Side-chain swaps in a nanobody against acetolactate synthase

A protein surface that mixes oily and charged side chains sets a binder two tasks at once. It must cover the nonpolar patches closely, and it must leave each nearby charge with either a partner or access to water. The site considered here, on acetolactate synthase from Pseudomonadota, is such a surface. It is built mostly of beta strands, where valine, leucine and aromatic rings lie among arginines and aspartates.

The target sequence, which may be a single domain of the protein, is: MTKRSDDMHIINIVTRNSLRVLQRISGLFSRYSVNIDQMSIFSGHDGLSYFSVIVYSDDHSVQKLTNQLHKIVEVCDVRILNHKHF

The binder is a nanobody of 125 residues, and it starts as: EVQLVESGGGVVQPGRSLRLSCAASGFTIRRDSMHWVRQAPGKGLEWIGNIFRNGSTEYNPSLKSLVTISRDDSTNTLYLQMNSLRAEDTAIYYCARGFLILGPGGGPSLVIESWGKGTLVTVSS

Folding the sequences together gives this model.
Amino acid sequence: MTKRSDDMHIINIVTRNSLRVLQRISGLFSRYSVNIDQMSIFSGHDGLSYFSVIVYSDDHSVQKLTNQLHKIVEVCDVRILNHKHF
Amino acid sequence: EVQLVESGGGVVQPGRSLRLSCAASGFTIRRDSMHWVRQAPGKGLEWIGNIFRNGSTEYNPSLKSLVTISRDDSTNTLYLQMNSLRAEDTAIYYCARGFLILGPGGGPSLVIESWGKGTLVTVSS
């Protein structure tokens, strides 16, 4: 694949702490065929979990995935960042 | 143009309550994450809490029992209710548009997109 740096997106997800939320998030990535390059998770004392997910995919696929992530009941916020924002 | 205008600050006696307001224009607060932060004299910024677009709230654990964040979508206004005020609550209070991320250091970080000018609260007898 060419232009991998232009395809890089960081998807930041904030959720309520829940045993099911990781399963639901990873299921959506799998369903939409978006490969996870890197995932970092921090479970906060505040009852929230913070996900940082690095993917290499086109803007359209990332936006479709983000729209579905917002529909998960435990998900409080989803933001798309890319290398141009850093 | 995005604008955030805080109001409701002033001098209050210890033990009293105060409600701060933040009038937002140029965007819809219901579709965004809104935060209150404060800065006491000679101190750094302290995050008070937020309200997410889905309406759920989170608070700094040290302040959780003393504060409540709410919003009125029809007037595009964010509120901070503060109870049992103490001298250490003296600060400039800021309304902010922003969001929480997992920062590069491995913990939560606040990304601030817009700030208000702040409103001064002085807790004094």
């Amino acid at each position: 694949m060419t232009k991998r740096s232009d395809d890089m997106h960081i998807i930041n997800i904030v959720t309520r702490n829940s045993l099911r939320v990781l399963q639901r998030i990873s299921g959506l990535f799998s369903r939409y065929s978006v490969n996870i390059d890197q995932m970092s998770i921090f479970s906060g004392h505040d009852g929230l979990s913070y996900f940082s997910v690095i993917v290499y995919s086109d803007d359209h696929s990332v936006q479709k995935l983000t729209n579905q992530l917002h529909k998960i009941v435990e998900v409080c916020d989803v933001r798309i960042l890319n290398h141009k924002h850093f | 143009e995005v604008q955030l205008v805080e109001s409701g600050g002033g001098v209050v006696q210890p033990g009293r309550s105060l409600r701060l307001s933040c009038a937002a224009s140029g965007f819809t607060i219901r579709r965004d994450s809104m935060h209150w932060v404060r800065q006491a004299p000679g101190k750094g910024l302290e995050w008070i809490g937020n309200i997410f677009r889905n309406g759920s709230t989170e608070y700094n654990p040290s302040l959780k029992s003393l504060v409540t964040i709410s919003r009125d979508d029809s007037t595009n206004t964010l509120y901070l209710q503060m109870n049992s005020l103490r001298a250490e609550d003296t600060a400039i209070y800021y309304c902010a548009r922003g969001f929480l991320i997992l920062g590069p250091g491995g913990g939560p970080s606040l990304v601030i997109e817009s700030w208000g000018k702040g409103t001064l609260v002085t807790v004094s007898s």

Residues are numbered sequentially along each chain, with no antibody numbering scheme. Every structure here is predicted, and every verdict on binding is inferred from those structures without any measurement.

In the starting model, the binder's CDR1 loop meets target R79, CDR2 lies against the region of target V14, R16 and L48, and CDR3 reaches target N12, F42, Y50 and their neighbors. Each candidate makes one swap in the template, meaning the best design so far.

1. F52R replaces a CDR2 phenylalanine that rests against target V14, L48, C76 and D77. With F52R installed, the nanobody is predicted to be an inferior binder, and the swap is dropped. The model finds no reliable placement for the variant, so its contacts cannot be read. A likely difficulty is that arginine brings a strongly hydrated charge to a largely nonpolar patch, even with an aspartate at its edge.

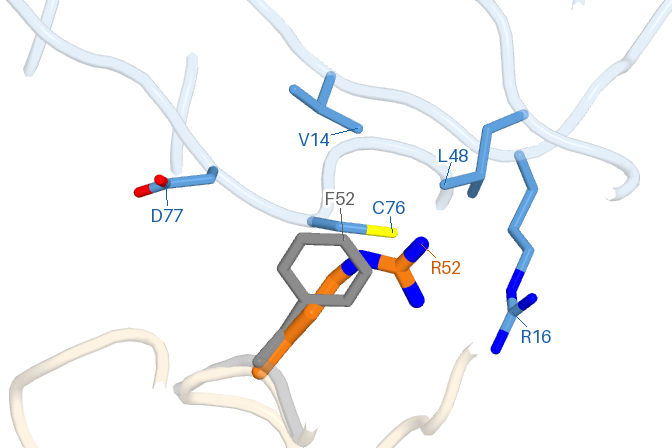
F52R is laid onto the template's pose, with the old side chain in gray, the new one in orange, and target V14, R16, L48, C76 and D77 in blue. Dashes in these pictures mark polar contacts in a single prediction; the text follows the consensus of the predictions, so the two can differ.

2. G105S adds a small polar side chain to a CDR3 glycine that has no lasting contact with the target. Judged against the template, the variant's predicted hold is neither firmer nor looser. Serine finds no steady partner either, which suggests that the loop tolerates it without putting it to use. The template keeps G105.

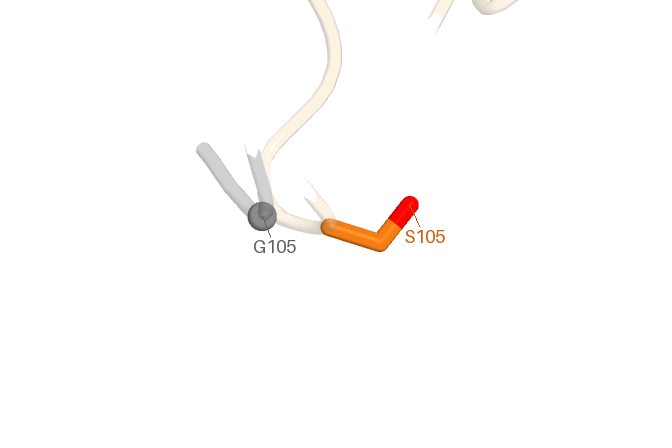
G105S is shown with no target residue near enough to draw.

3. D32N turns a CDR1 aspartate, which forms a salt bridge with target R79, into its neutral amide. Our model suggests that D32N does not appreciably affect recognition of the target. N32 only grazes R79, so the full negative charge appears dispensable when a polar group of similar shape takes its place. D32 stays.

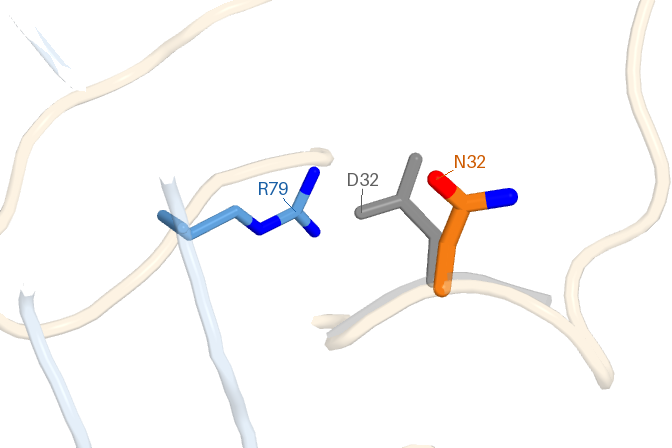
D32N is shown beside target R79.

4. F52N puts a short amide in place of the ring that covers target V14, L48, C76 and D77. Introducing F52N lowers the binder's predicted affinity, and the template is unchanged. No dependable bound arrangement emerges. Asparagine is uncharged, so the loss of the broad nonpolar ring may be what this candidate and F52R both suffer from.

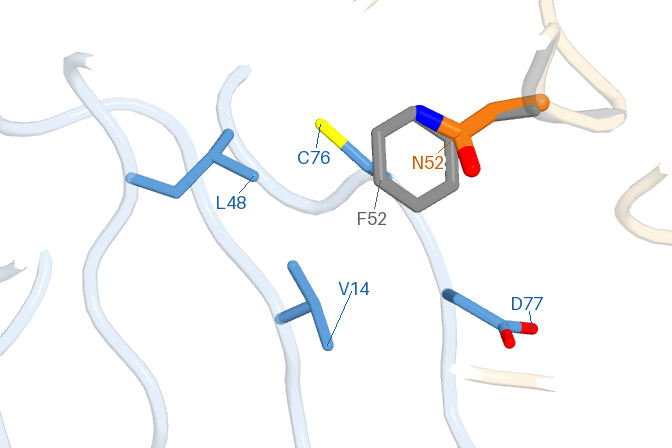
F52N is laid onto the template's pose, with target V14, L48, C76 and D77.

5. S33H enlarges a CDR1 serine that lightly brushes target D77 and R79. With histidine installed, the nanobody is expected to bind less well, so S33 remains. The variant cannot be placed on the target with confidence. A residue with little contact may still have little room, and the imidazole ring could be crowding the target or the binder's own loops.

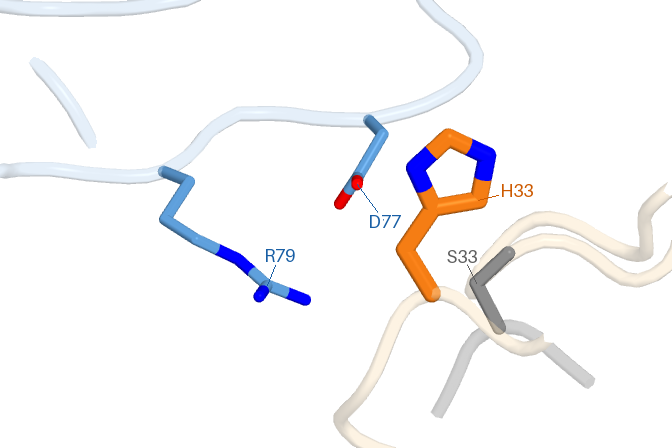
S33H is shown with target D77 and R79.

6. L100D swaps a CDR3 leucine that leans on target Y50 for an aspartate. Compared with the template, this variant has a looser computed hold and is set aside. Its position on the target is uncertain. Both side chains are branched, but a carboxylate is costly to strip of water and is probably a poor substitute for hydrocarbon against a tyrosine ring.

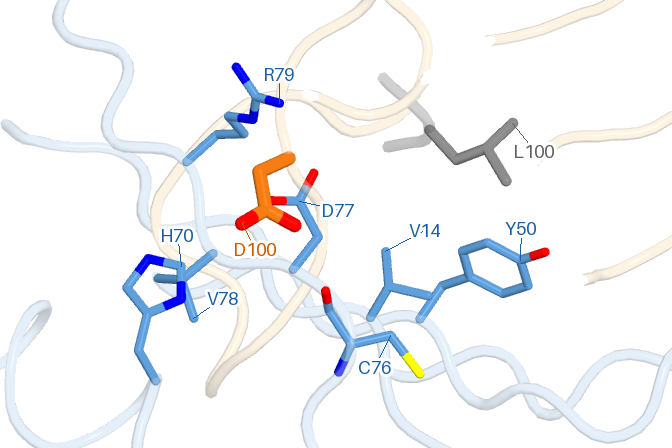
L100D is laid onto the template's pose, with target V14, Y50, H70, C76, D77, V78 and R79.

7. F52L offers an aliphatic side chain to target V14, L48, C76 and D77, the partners of the binder's phenylalanine. Our model suggests that F52L hinders recognition, and F52 is retained. Once more, no convincing complex forms in the prediction. Since leucine falls short along with arginine and asparagine, hydrophobicity alone seems insufficient, and the size or flat face of the ring probably matters.

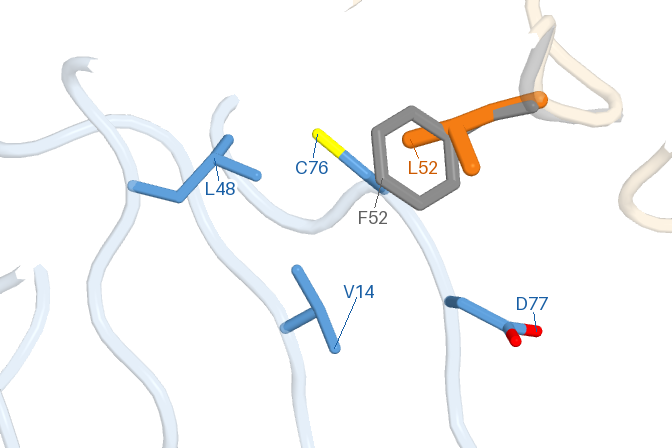
F52L is laid onto the template's pose, with target V14, L48, C76 and D77.

8. D32S shortens the CDR1 residue that pairs with target R79. Introducing serine lowers the computed affinity, and the template keeps its aspartate. The model does not settle on a bound position for this variant. Asparagine also removes the charge and is tolerated, so the likelier explanation is that serine lacks the reach or shape that aspartate and asparagine share.

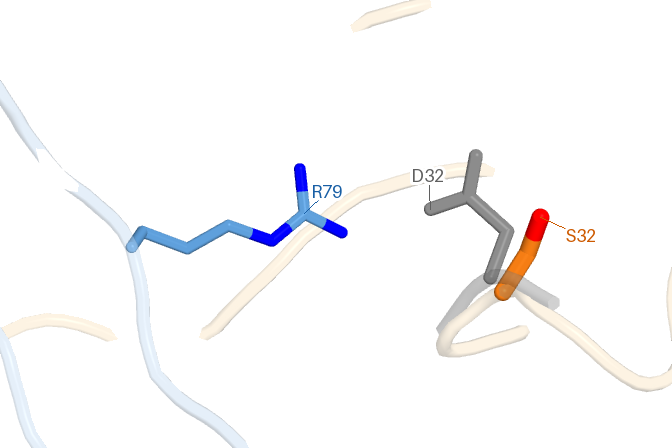
D32S is shown beside target R79.

9. R53L replaces a CDR2 arginine that lies against H70, on a target helix. With R53L installed, the nanobody is predicted to be an equivalent binder. L53 makes only glancing contact with target D77 and R79, while binder F99 picks up a contact with target H85. These changes may offset one another, or the H70 contact may be worth little. The swap is not carried forward.

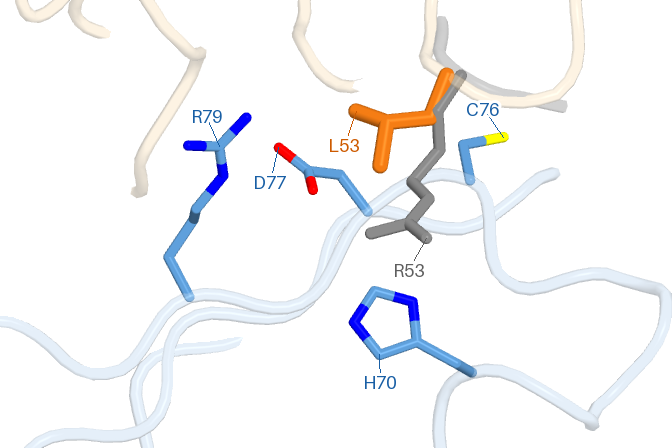
R53L is shown with target H70, C76, D77 and R79.

10. S56I exchanges a CDR2 serine, hydrogen-bonded to target R16, for a branched hydrocarbon. Judged against the template, the variant's predicted hold is firmer, and it becomes the new template. I56 now lies against R16, plausibly exploiting the nonpolar stem that an arginine carries behind its charged tip. Elsewhere, binder E58 gives up its salt bridge with R16 and forms a hydrogen bond to target Y50, and binder L100 gains a backbone hydrogen bond with target N12. The benefit may come from the new packing, from these wider adjustments, or from both.

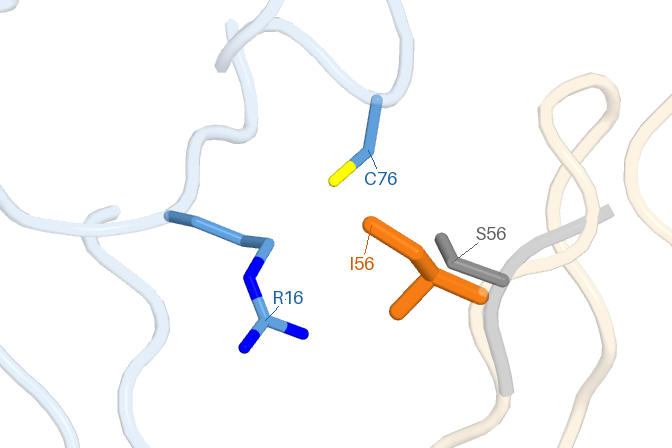
S56I is shown with target R16 and C76.

11. E58M alters a CDR2 glutamate that now touches target D46 and L48 and hydrogen-bonds to Y50, with its negative charge close to that of D46. Our model suggests that E58M leaves recognition about the same. M58 still touches D46 and L48, but both the charge repulsion and the hydrogen bond are gone, and binder F52 loses contact with target D77. The relief and the losses may roughly cancel. The template is unchanged.

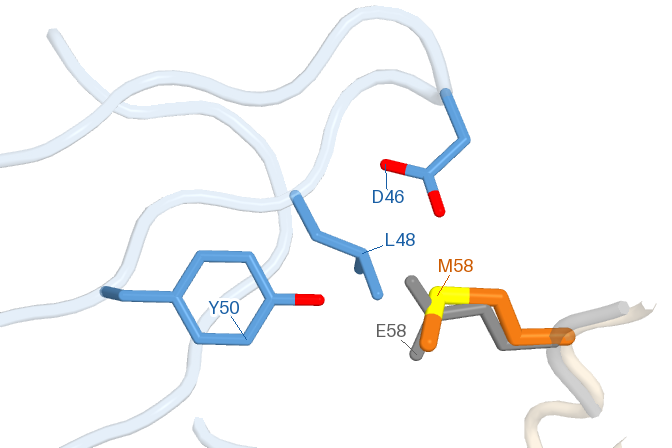
E58M is shown with target D46, L48 and Y50.

12. R30S removes a long, charged CDR1 side chain that has no steady partner on the target. Introducing R30S keeps the predicted affinity about where it is. S30 likewise makes no lasting contact, as would be expected of a position outside the working interface. R30 stays.

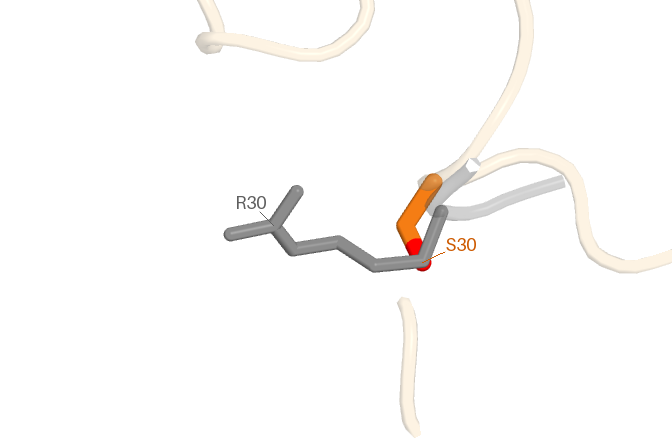
R30S is shown with no target residue close enough to draw.

13. S33I places a branched nonpolar group where the CDR1 serine just reaches target D77 and R79. With S33I installed, the nanobody is modelled as an inferior binder, and the swap is discarded. There is no trustworthy pose to inspect. Histidine and isoleucine differ in chemistry but are both bulkier than serine, which points to limited space, although a role for the serine hydroxyl is also possible.

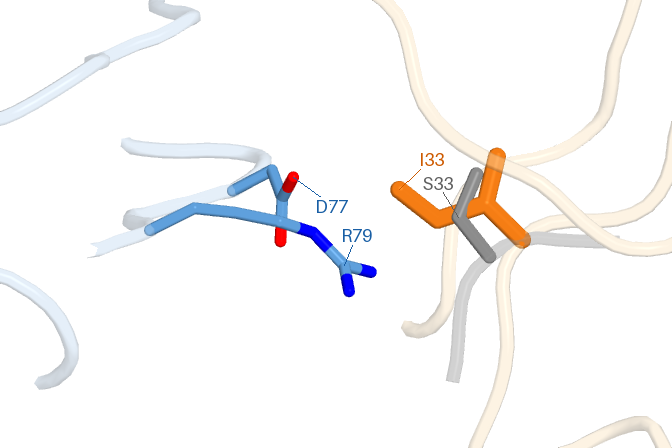
S33I is shown with target D77 and R79.

14. E58A trims to a methyl group the glutamate that touches target L48, hydrogen-bonds to Y50 and sits against the like-charged D46. Relative to the template, the variant's computed hold is far firmer, and the template now carries S56I/E58A. A58 keeps only the contact with L48. Binder P61, in the framework, gains contact with target H45, and P104 in CDR3 reaches target F86, while binder R53 leaves target H70. Methionine also removes the charge without a net gain, so relief from repulsion is unlikely to be the whole reason. The small side chain probably lets the binder settle more snugly.

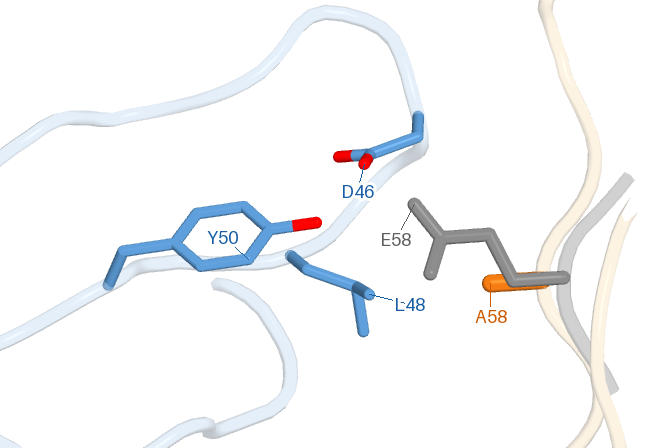
E58A is shown with target D46, L48 and Y50.

15. A58T adds a hydroxyl and a methyl to the alanine that touches target L48. Introducing A58T lowers the predicted affinity, so A58 is kept. T58 still meets L48, but binder I56 loses a contact that it makes with target C76 in the template, and binder P61 parts from target H45. This fits the idea that even modest bulk at position 58 holds the neighboring surfaces apart.

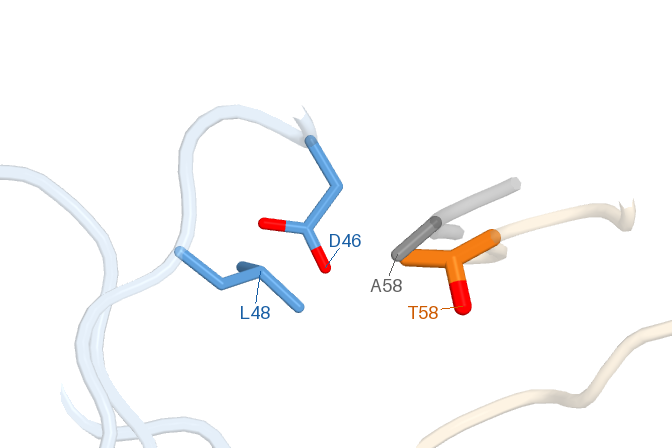
A58T is shown with target D46 and L48.

16. R30S is now made in the S56I/E58A template, where the CDR1 arginine still has no persistent contact with the target. With the swap installed, the nanobody is expected to be an equivalent binder. Serine again engages nothing steadily, and the agreement between two backgrounds suggests that this side chain contributes little to recognition. The template keeps R30.

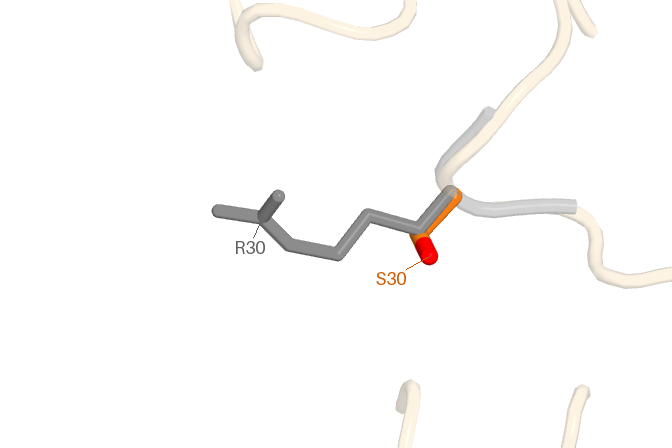
R30S is shown with no target residue within drawing range.

The best design overall carries S56I/E58A. It is predicted to bind far better than the starting nanobody, although confidence in its modelled interface is only moderate.

Its sequence is: EVQLVESGGGVVQPGRSLRLSCAASGFTIRRDSMHWVRQAPGKGLEWIGNIFRNGITAYNPSLKSLVTISRDDSTNTLYLQMNSLRAEDTAIYYCARGFLILGPGGGPSLVIESWGKGTLVTVSS

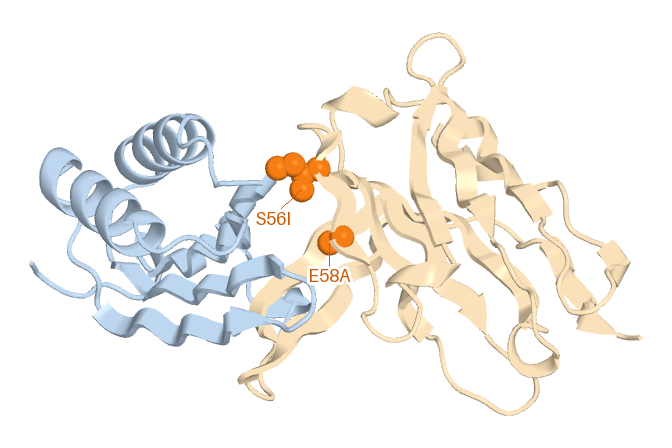
The whole final complex is shown with the target in pale blue, the binder in pale orange, and the side chains changed by S56I/E58A as orange spheres.

For this target, the predictions favor a largely nonpolar binding face with carefully sized side chains. In CDR2, they favor phenylalanine at position 52 over target V14, L48, C76 and D77, isoleucine at 56 against R16 and C76, and a small, neutral alanine at 58 beside L48. In CDR1, they favor serine at 33 and either aspartate or the similarly shaped asparagine at 32, facing target R79.

In CDR3, leucine is preferred to aspartate at position 100, against target Y50. The rest of that loop's modelled contact comes from F99, I101, L102, P104 and P108, with L100 and L102 making backbone hydrogen bonds with target N12. Of these, only L100 is varied, so the case for the others rests on their contacts alone.

The changes to avoid, according to the predictions, are removing the ring at binder position 52, adding bulk at 33, shrinking 32 to serine, placing an acid at 100, and going larger than alanine at 58. The swaps tried at 30, 53 and 105 make little predicted difference.